The target is a co-chaperone DjlA N-terminal domain-containing protein from Archangiaceae, and the sequence used here may be a single domain of it.

Target sequence: MSQTTADDRFNIEVLKLMIQLAWSDGRLDARESGLIQGVARSWNVPESEFAALKKLLAHGGTPPAPDLALLRDRPDEVFEAVRALIASDGELRAEEKELIEELRVILGQES

Starting binder, a 72-residue minibinder: MSKEEKLKKEFVKEHKKRVKEYLEESELSPREKSLYIFMLRLKLWAFIYFVDEGDEESAKKIARLQKRFARR

The site on the target combines nonpolar helix residues (L17, L21, L68, L99, V105, I106), several glutamates (E32, E95, E98, E102), and loops around W23–D25 and P63–P66. The binder meets it mainly with helix 2, with some contact from helix 3. All structures here are computed, so every effect on binding is a prediction and not a measurement. Each design edits the baseline, the best binder up to that point.

## Design 1: K43F

What is modeled in this case is K43F, and it appears to impair binding severely. The binder's K43, on helix 2, lies against the target's E102 and forms a salt bridge with it. With phenylalanine there, no reliable bound arrangement emerges. A plausible reading is that this acidic patch needs a positive partner, which the edit takes away. The starting binder remains the baseline.

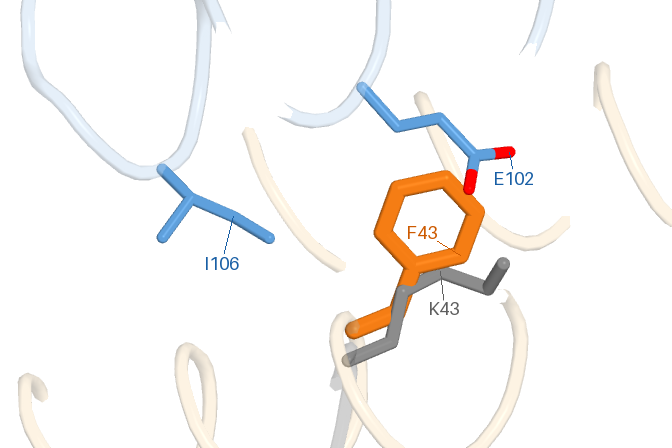
K43F overlaid on the baseline pose near E102 and I106, with the old side chain gray, the new one orange and target residues blue. Here and below, any dashes link polar atoms that lie close in one sampled model; the description keeps to bonds found in a majority of the models.

## Design 2: M39R

M39R — predicted call: better. On binder helix 2, M39 rests against the target's E98 and L99. Arginine keeps that contact, adds salt bridges to E98 and E102, and hydrogen-bonds to the backbone of E95. Its long stem probably stands in for methionine while its charged tip complements the glutamates. Binder W45 also gains contact with target Q20, and binder K43 stops lying against E102 but keeps its salt bridge. M39R joins the baseline.

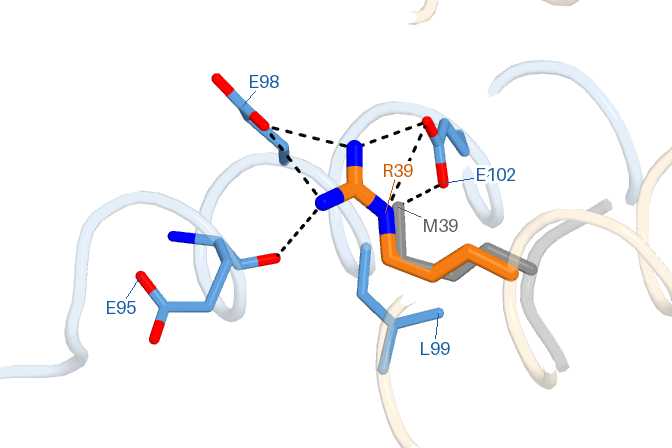
M39R with target residues E95, E98, L99 and E102.

## Design 3: I62W

The complex bearing I62W is predicted to be much looser than the baseline's. I62, on binder helix 3, only grazes the target's V105 and I106. Tryptophan settles against V105, but contacts shift elsewhere: binder R31, L35 and R41 gain some, while binder Y49 and F50 lose target A69 and R72, respectively. The bulky ring may disturb how the helices seat. The edit is dropped.

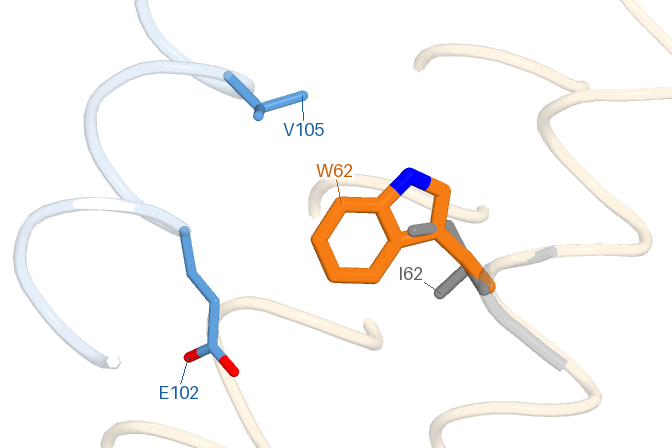
I62W near target E102 and V105, with the old binder overlaid on the new pose.

## Design 4: K3E

Modeled next is K3E, which appears to leave binding essentially unaffected. Position 3, on binder helix 1, has no lasting contact with the target as either lysine or glutamate. That likely explains why even a charge reversal passes unnoticed. The baseline keeps K3.

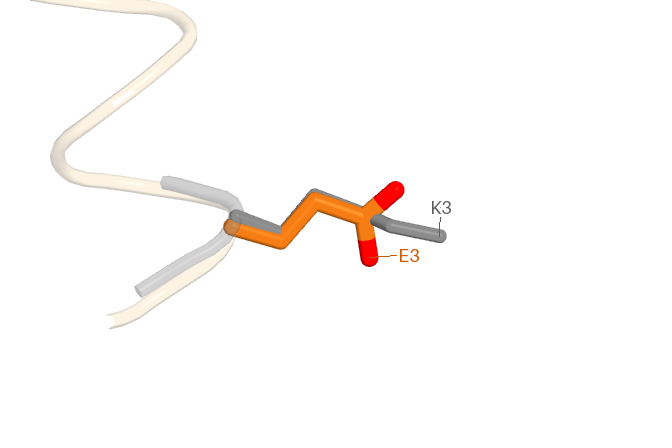
K3E, with no target residue close enough to be drawn.

## Design 5: W45I

W45I — predicted call: worse. W45, on binder helix 2, spans the target's Q20 and loop residues A65 and P66. Isoleucine holds Q20 and P66 but trades A65 for L68. Binder L42 and I62 pick up nonpolar contacts, while binder F50 loses target I106 and binder L65 loses target E102. A compact, branched side chain probably covers the loop less well than a broad ring. W45 stays.

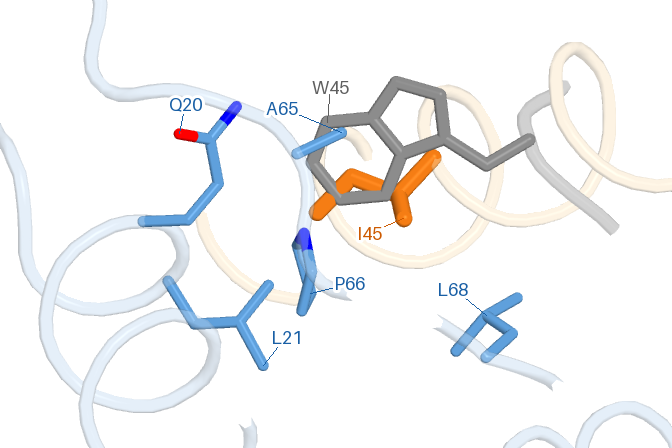
W45I with target residues Q20, L21, A65, P66 and L68.

## Design 6: S58N

With S58N, the modeled complex is likely about as tight as with the baseline. S58, on binder helix 3, makes no persistent target contact, and asparagine merely brushes the target's R72. Binder L42 gains contact with target L103, to no evident benefit. This looks like a peripheral position where either small polar residue serves, and the edit is not kept.

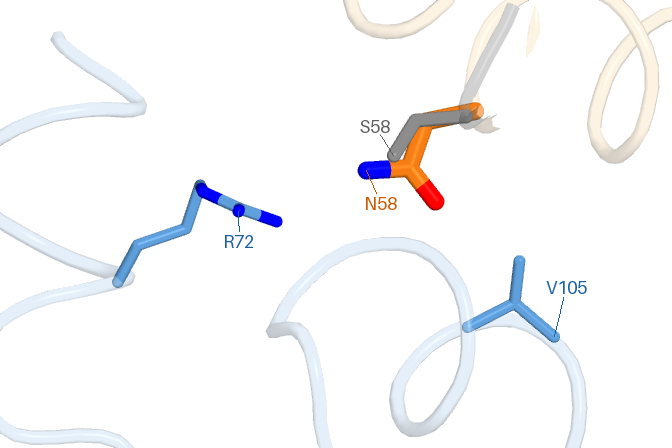
S58N with target residues R72 and V105.

## Design 7: K43F

This design models K43F again, now alongside R39, and it appears to enhance binding. The binder's K43 gives up its salt bridge to the target's E102, and phenylalanine lies against that glutamate instead, presumably along its carbon stem.

The same edit was heavily penalized in design 1, and the backgrounds differ only at position 39. The likely explanation is that R39 now supplies E102 with a positive partner, freeing position 43 to offer nonpolar surface. A rejected edit can be worth revisiting once a neighbor changes. The baseline becomes M39R/K43F.

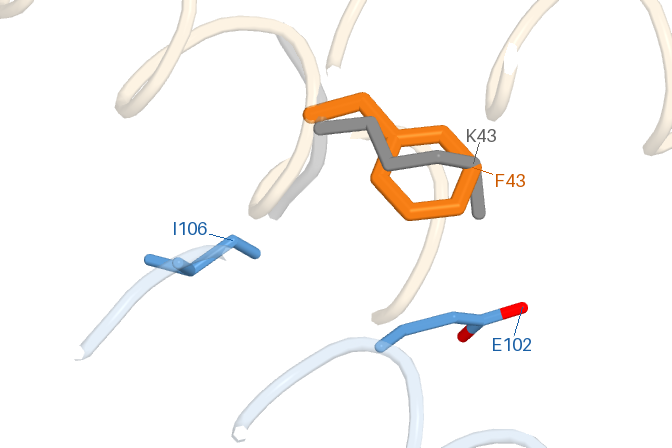
K43F with target residues E102 and I106.

## Design 8: R41A

R41A — predicted call: much worse. R41, on binder helix 2, leans on P63 in a target loop, and the alanine variant finds no dependable pose. The long side chain may help brace the binder against that loop, though this modest contact does not fully explain so large an effect. R41 is retained.

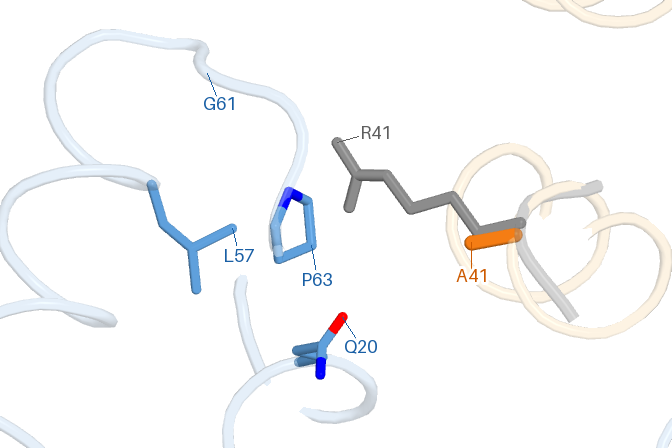
R41A overlaid on the baseline pose, with target Q20, L57, G61 and P63.

## Design 9: F38Q

The complex formed with F38Q is expected to be far looser than the baseline's. F38, on binder helix 2, nestles among the target's L17, Q20, L21 and L99. Glutamine keeps only Q20, and binder P30, R41 and L42 lose their contacts with target D25, P63 and I106. A polar amide is a poor match for a leucine-lined hollow, and the wider losses suggest that the ring anchors the helix. F38 stays.

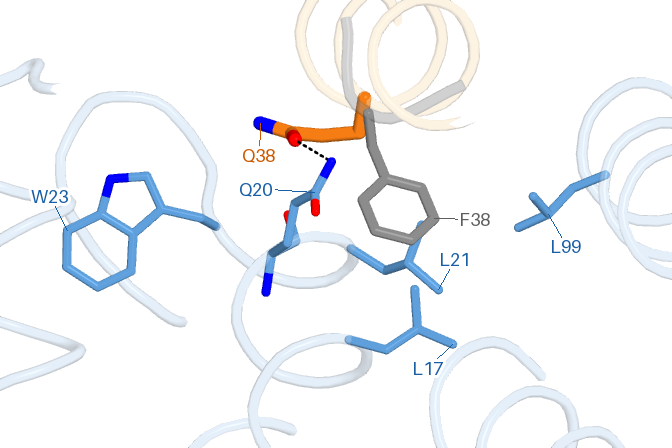
F38Q with target residues L17, Q20, L21, W23 and L99.

## Design 10: L42D

Here the modeled edit is L42D, and it appears to weaken binding sharply. L42, on binder helix 2, touches the target's I106, with target leucines close by. Aspartate yields no credible complex. Burying a carboxylate in such nonpolar surroundings is probably costly, and leucine's shape is lost as well. The baseline is unchanged.

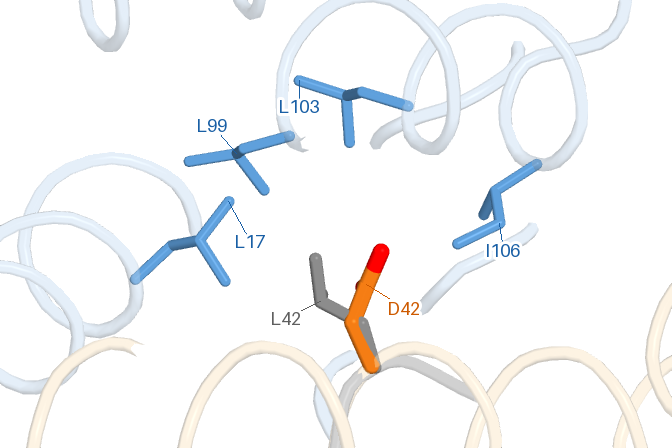
L42D overlaid on the baseline pose, with target L17, L99, L103 and I106.

## Design 11: R39Q

R39Q — predicted call: much worse. The binder's R39 forms salt bridges with the target's E98 and E102 and rests on L99. Glutamine can hydrogen-bond but has no charge, and the variant has no well-defined placement. As in design 1, neither position 39 nor 43 is positive, which supports the idea that these glutamates need a countercharge. R39 stays.

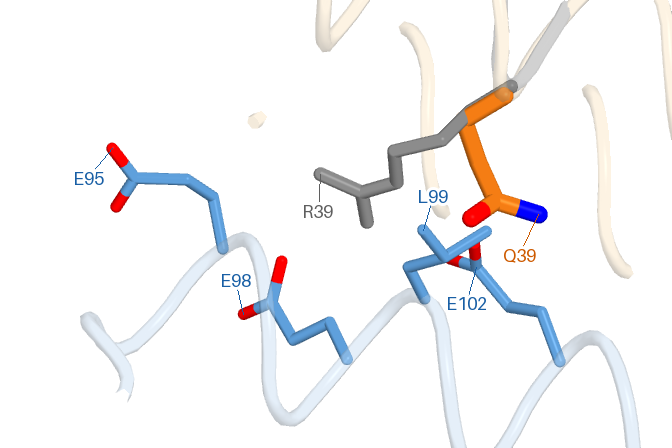
R39Q overlaid on the baseline pose, with target E95, E98, L99 and E102.

## Design 12: I62Q

The I62Q complex is predicted to be much looser than the baseline's. Binder I62 only skims the target's V105 and I106, yet glutamine leaves the binding mode unresolved. Such light contact does not account for the loss. Since tryptophan also fares badly, isoleucine may have the size and nonpolar character needed to support the binder's own helices. It is retained.

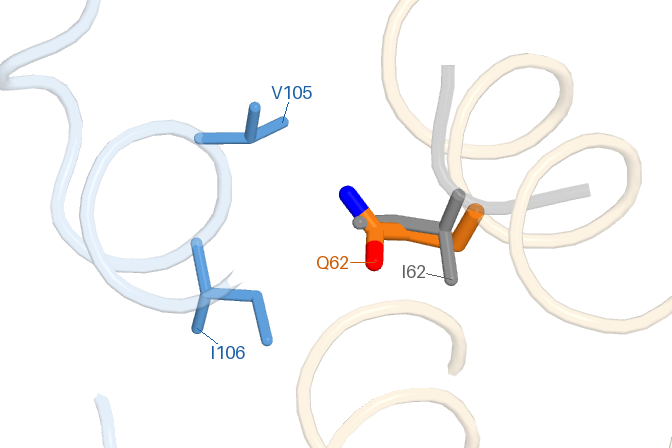
I62Q overlaid on the baseline pose, with target V105 and I106.

## Design 13: L35A

L35A is modeled here, and it appears to impair binding greatly. L35, on binder helix 2, lies along the target's E95. Alanine touches both E95 and E96, but the binder as a whole sits differently, so the added neighbor does not imply a better fit. Leucine's bulk may set the spacing at this end of the helix. The edit is discarded.

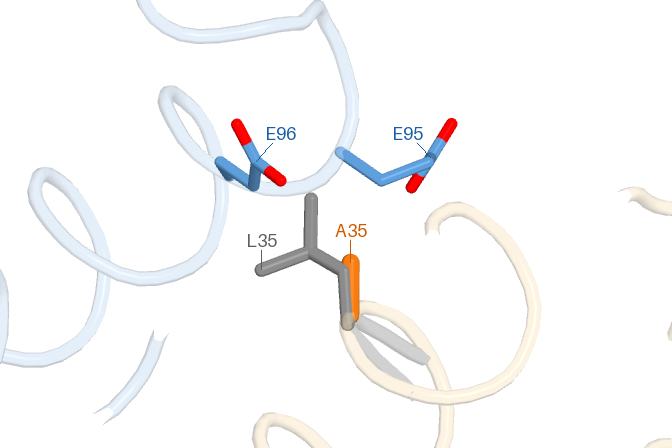
L35A with target E95 and E96, the old binder overlaid on the new pose.

## Design 14: A46M

A46M — predicted call: much worse. A46, on binder helix 2, sits directly against the target's I106. With methionine, no trustworthy pose is found. Both residues are nonpolar, so size is the likelier problem: the helix may approach too closely here to admit a long side chain. A46 stays.

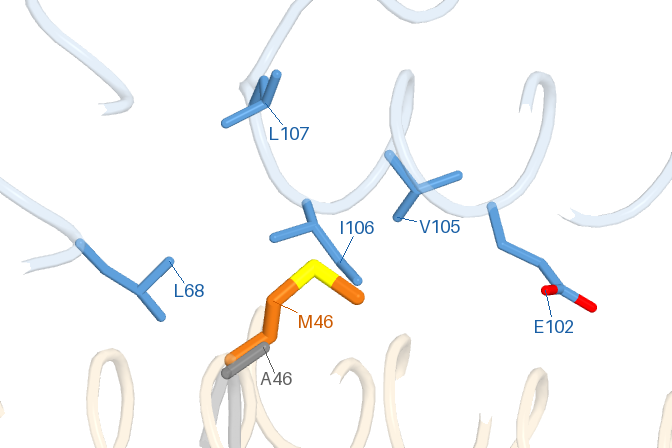
A46M overlaid on the baseline pose, with target L68, E102, V105, I106 and L107.

## Design 15: R31L

The complex bearing R31L is likely looser in the model than the baseline's. R31, early in binder helix 2, forms a salt bridge with the target's E32 and hydrogen-bonds to the backbone of target A22, while its own backbone bonds to target S24. Leucine loses all of these and only grazes S24, and binder P30 comes away from target D25. The arginine probably fastens this polar edge in a way leucine cannot. R31 is kept.

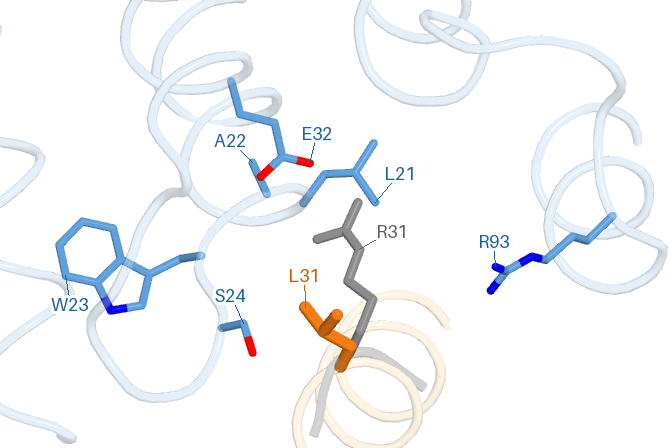
R31L with target residues L21, A22, W23, S24, E32 and R93.

## Design 16: L42Y

What is modeled this time is L42Y, and it appears to harm binding severely. The contact between binder L42 and target I106 gives way to an unsettled complex. Tyrosine is mostly nonpolar, but its rigid ring and hydroxyl may be too much for this space, suggesting that shape matters as well as polarity. The baseline holds.

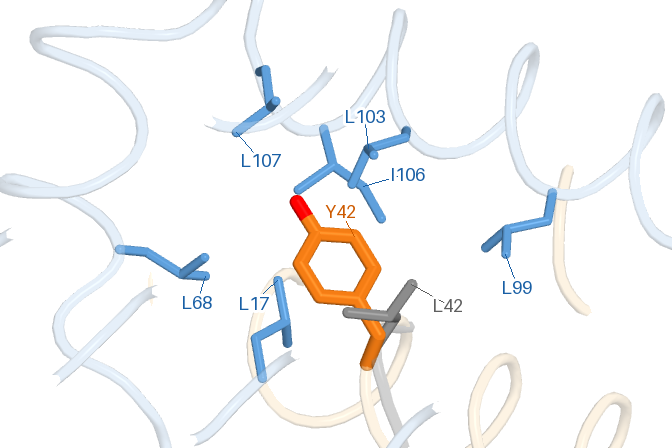
L42Y overlaid on the baseline pose, with target L17, L68, L99, L103, I106 and L107.

## Design 17: L42A

L42A — predicted call: much worse. Alanine removes most of the binder side chain that meets the target's I106, and again no convincing pose results. It adds neither charge nor bulk, so an unfilled gap is the likely cause. Together, the aspartate, tyrosine and alanine variants point to a need for a medium-sized nonpolar residue. L42 stays.

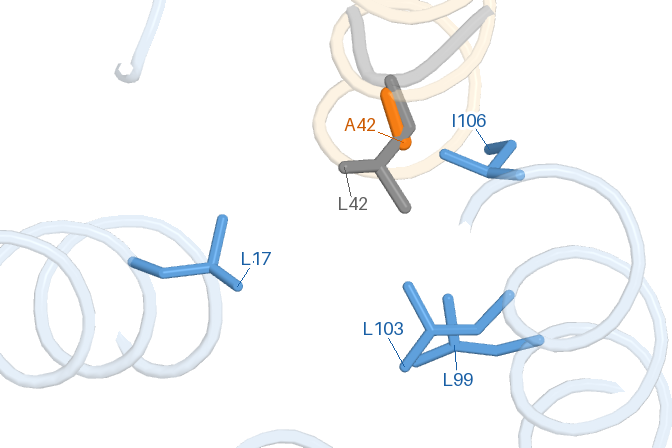
L42A overlaid on the baseline pose, with target L17, L99, L103 and I106.

## Design 18: A46W

With A46W, the predicted complex is far looser than with the baseline. Tryptophan replaces the binder's small methyl group against the target's I106, and the variant cannot be placed with confidence. This agrees with methionine in design 14: there seems to be little room here for either a flexible chain or a ring. A46 is retained.

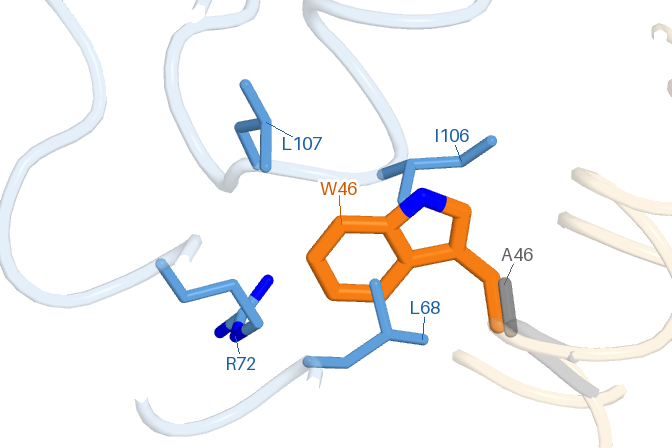
A46W overlaid on the baseline pose, with target L68, R72, I106 and L107.

## Design 19: F43Y

The modeled edit is F43Y, and it appears to impair binding. Like the binder's F43, tyrosine lies against the target's E102, and it adds a hydrogen bond to it. Binder L42 and I62 gain contacts with target L103 and I106, while binder P30 loses target D25. These changes do not clearly explain the decline, though the new bond may not repay the cost of stripping water from its partners. F43 stays.

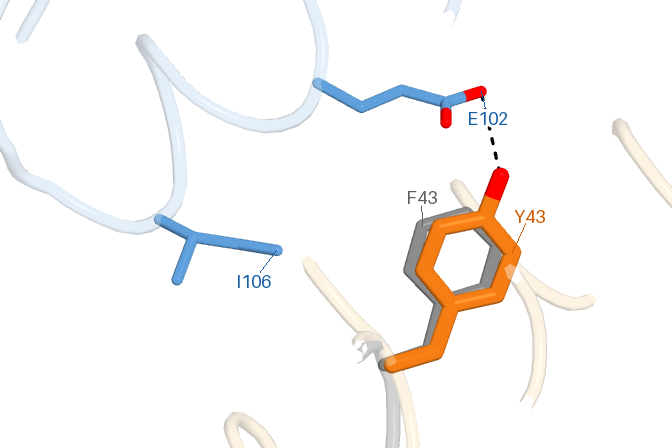
F43Y with target residues E102 and I106.

## The resulting binder

The best design is M39R/K43F, from design 7. It is predicted to bind far better than the starting binder, and its interface is modeled with confidence.

Final binder: MSKEEKLKKEFVKEHKKRVKEYLEESELSPREKSLYIFRLRLFLWAFIYFVDEGDEESAKKIARLQKRFARR

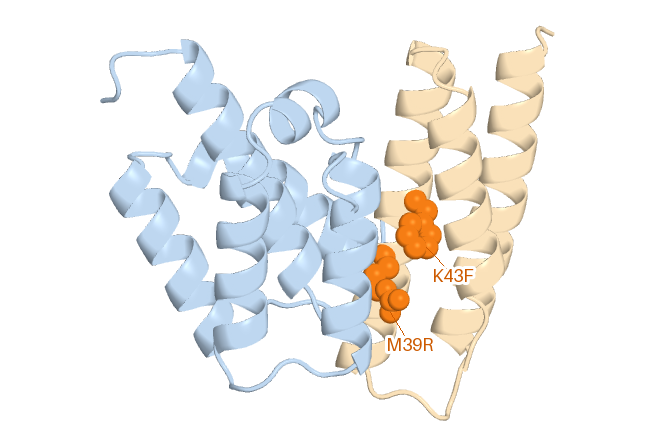
The whole final complex, with the target pale blue, the binder pale orange, and the changed side chains R39 and F43 as orange spheres.

## What this target wants

The predictions favor a binder whose helix 2 carries the interface through a closely fitted nonpolar core. That means an aromatic F38 among the target's leucines, a medium-sized L42 and a small A46 against target I106, and a broad W45 across target Q20 and the P63–P66 loop. Binder L35 and R41 are favored over alanine, and I62 over tryptophan or glutamine despite its light contact. Binder Y49, F50, K61 and L65 also meet the target, but their preferences are untested.

Around that core, the predictions favor arginine at binder position 31, facing target E32, and at 39, facing target E98 and E102. With R39 in place, phenylalanine is preferred at 43 over lysine or tyrosine. Positions 3 and 58 tolerate the edits tried.

The changes to avoid, on these predictions, are leaving both 39 and 43 uncharged, putting polar residues at 38, 42 or 62, enlarging 46 or 62, shrinking 35, 41 or 45, and moving 42 far from leucine's size in either direction.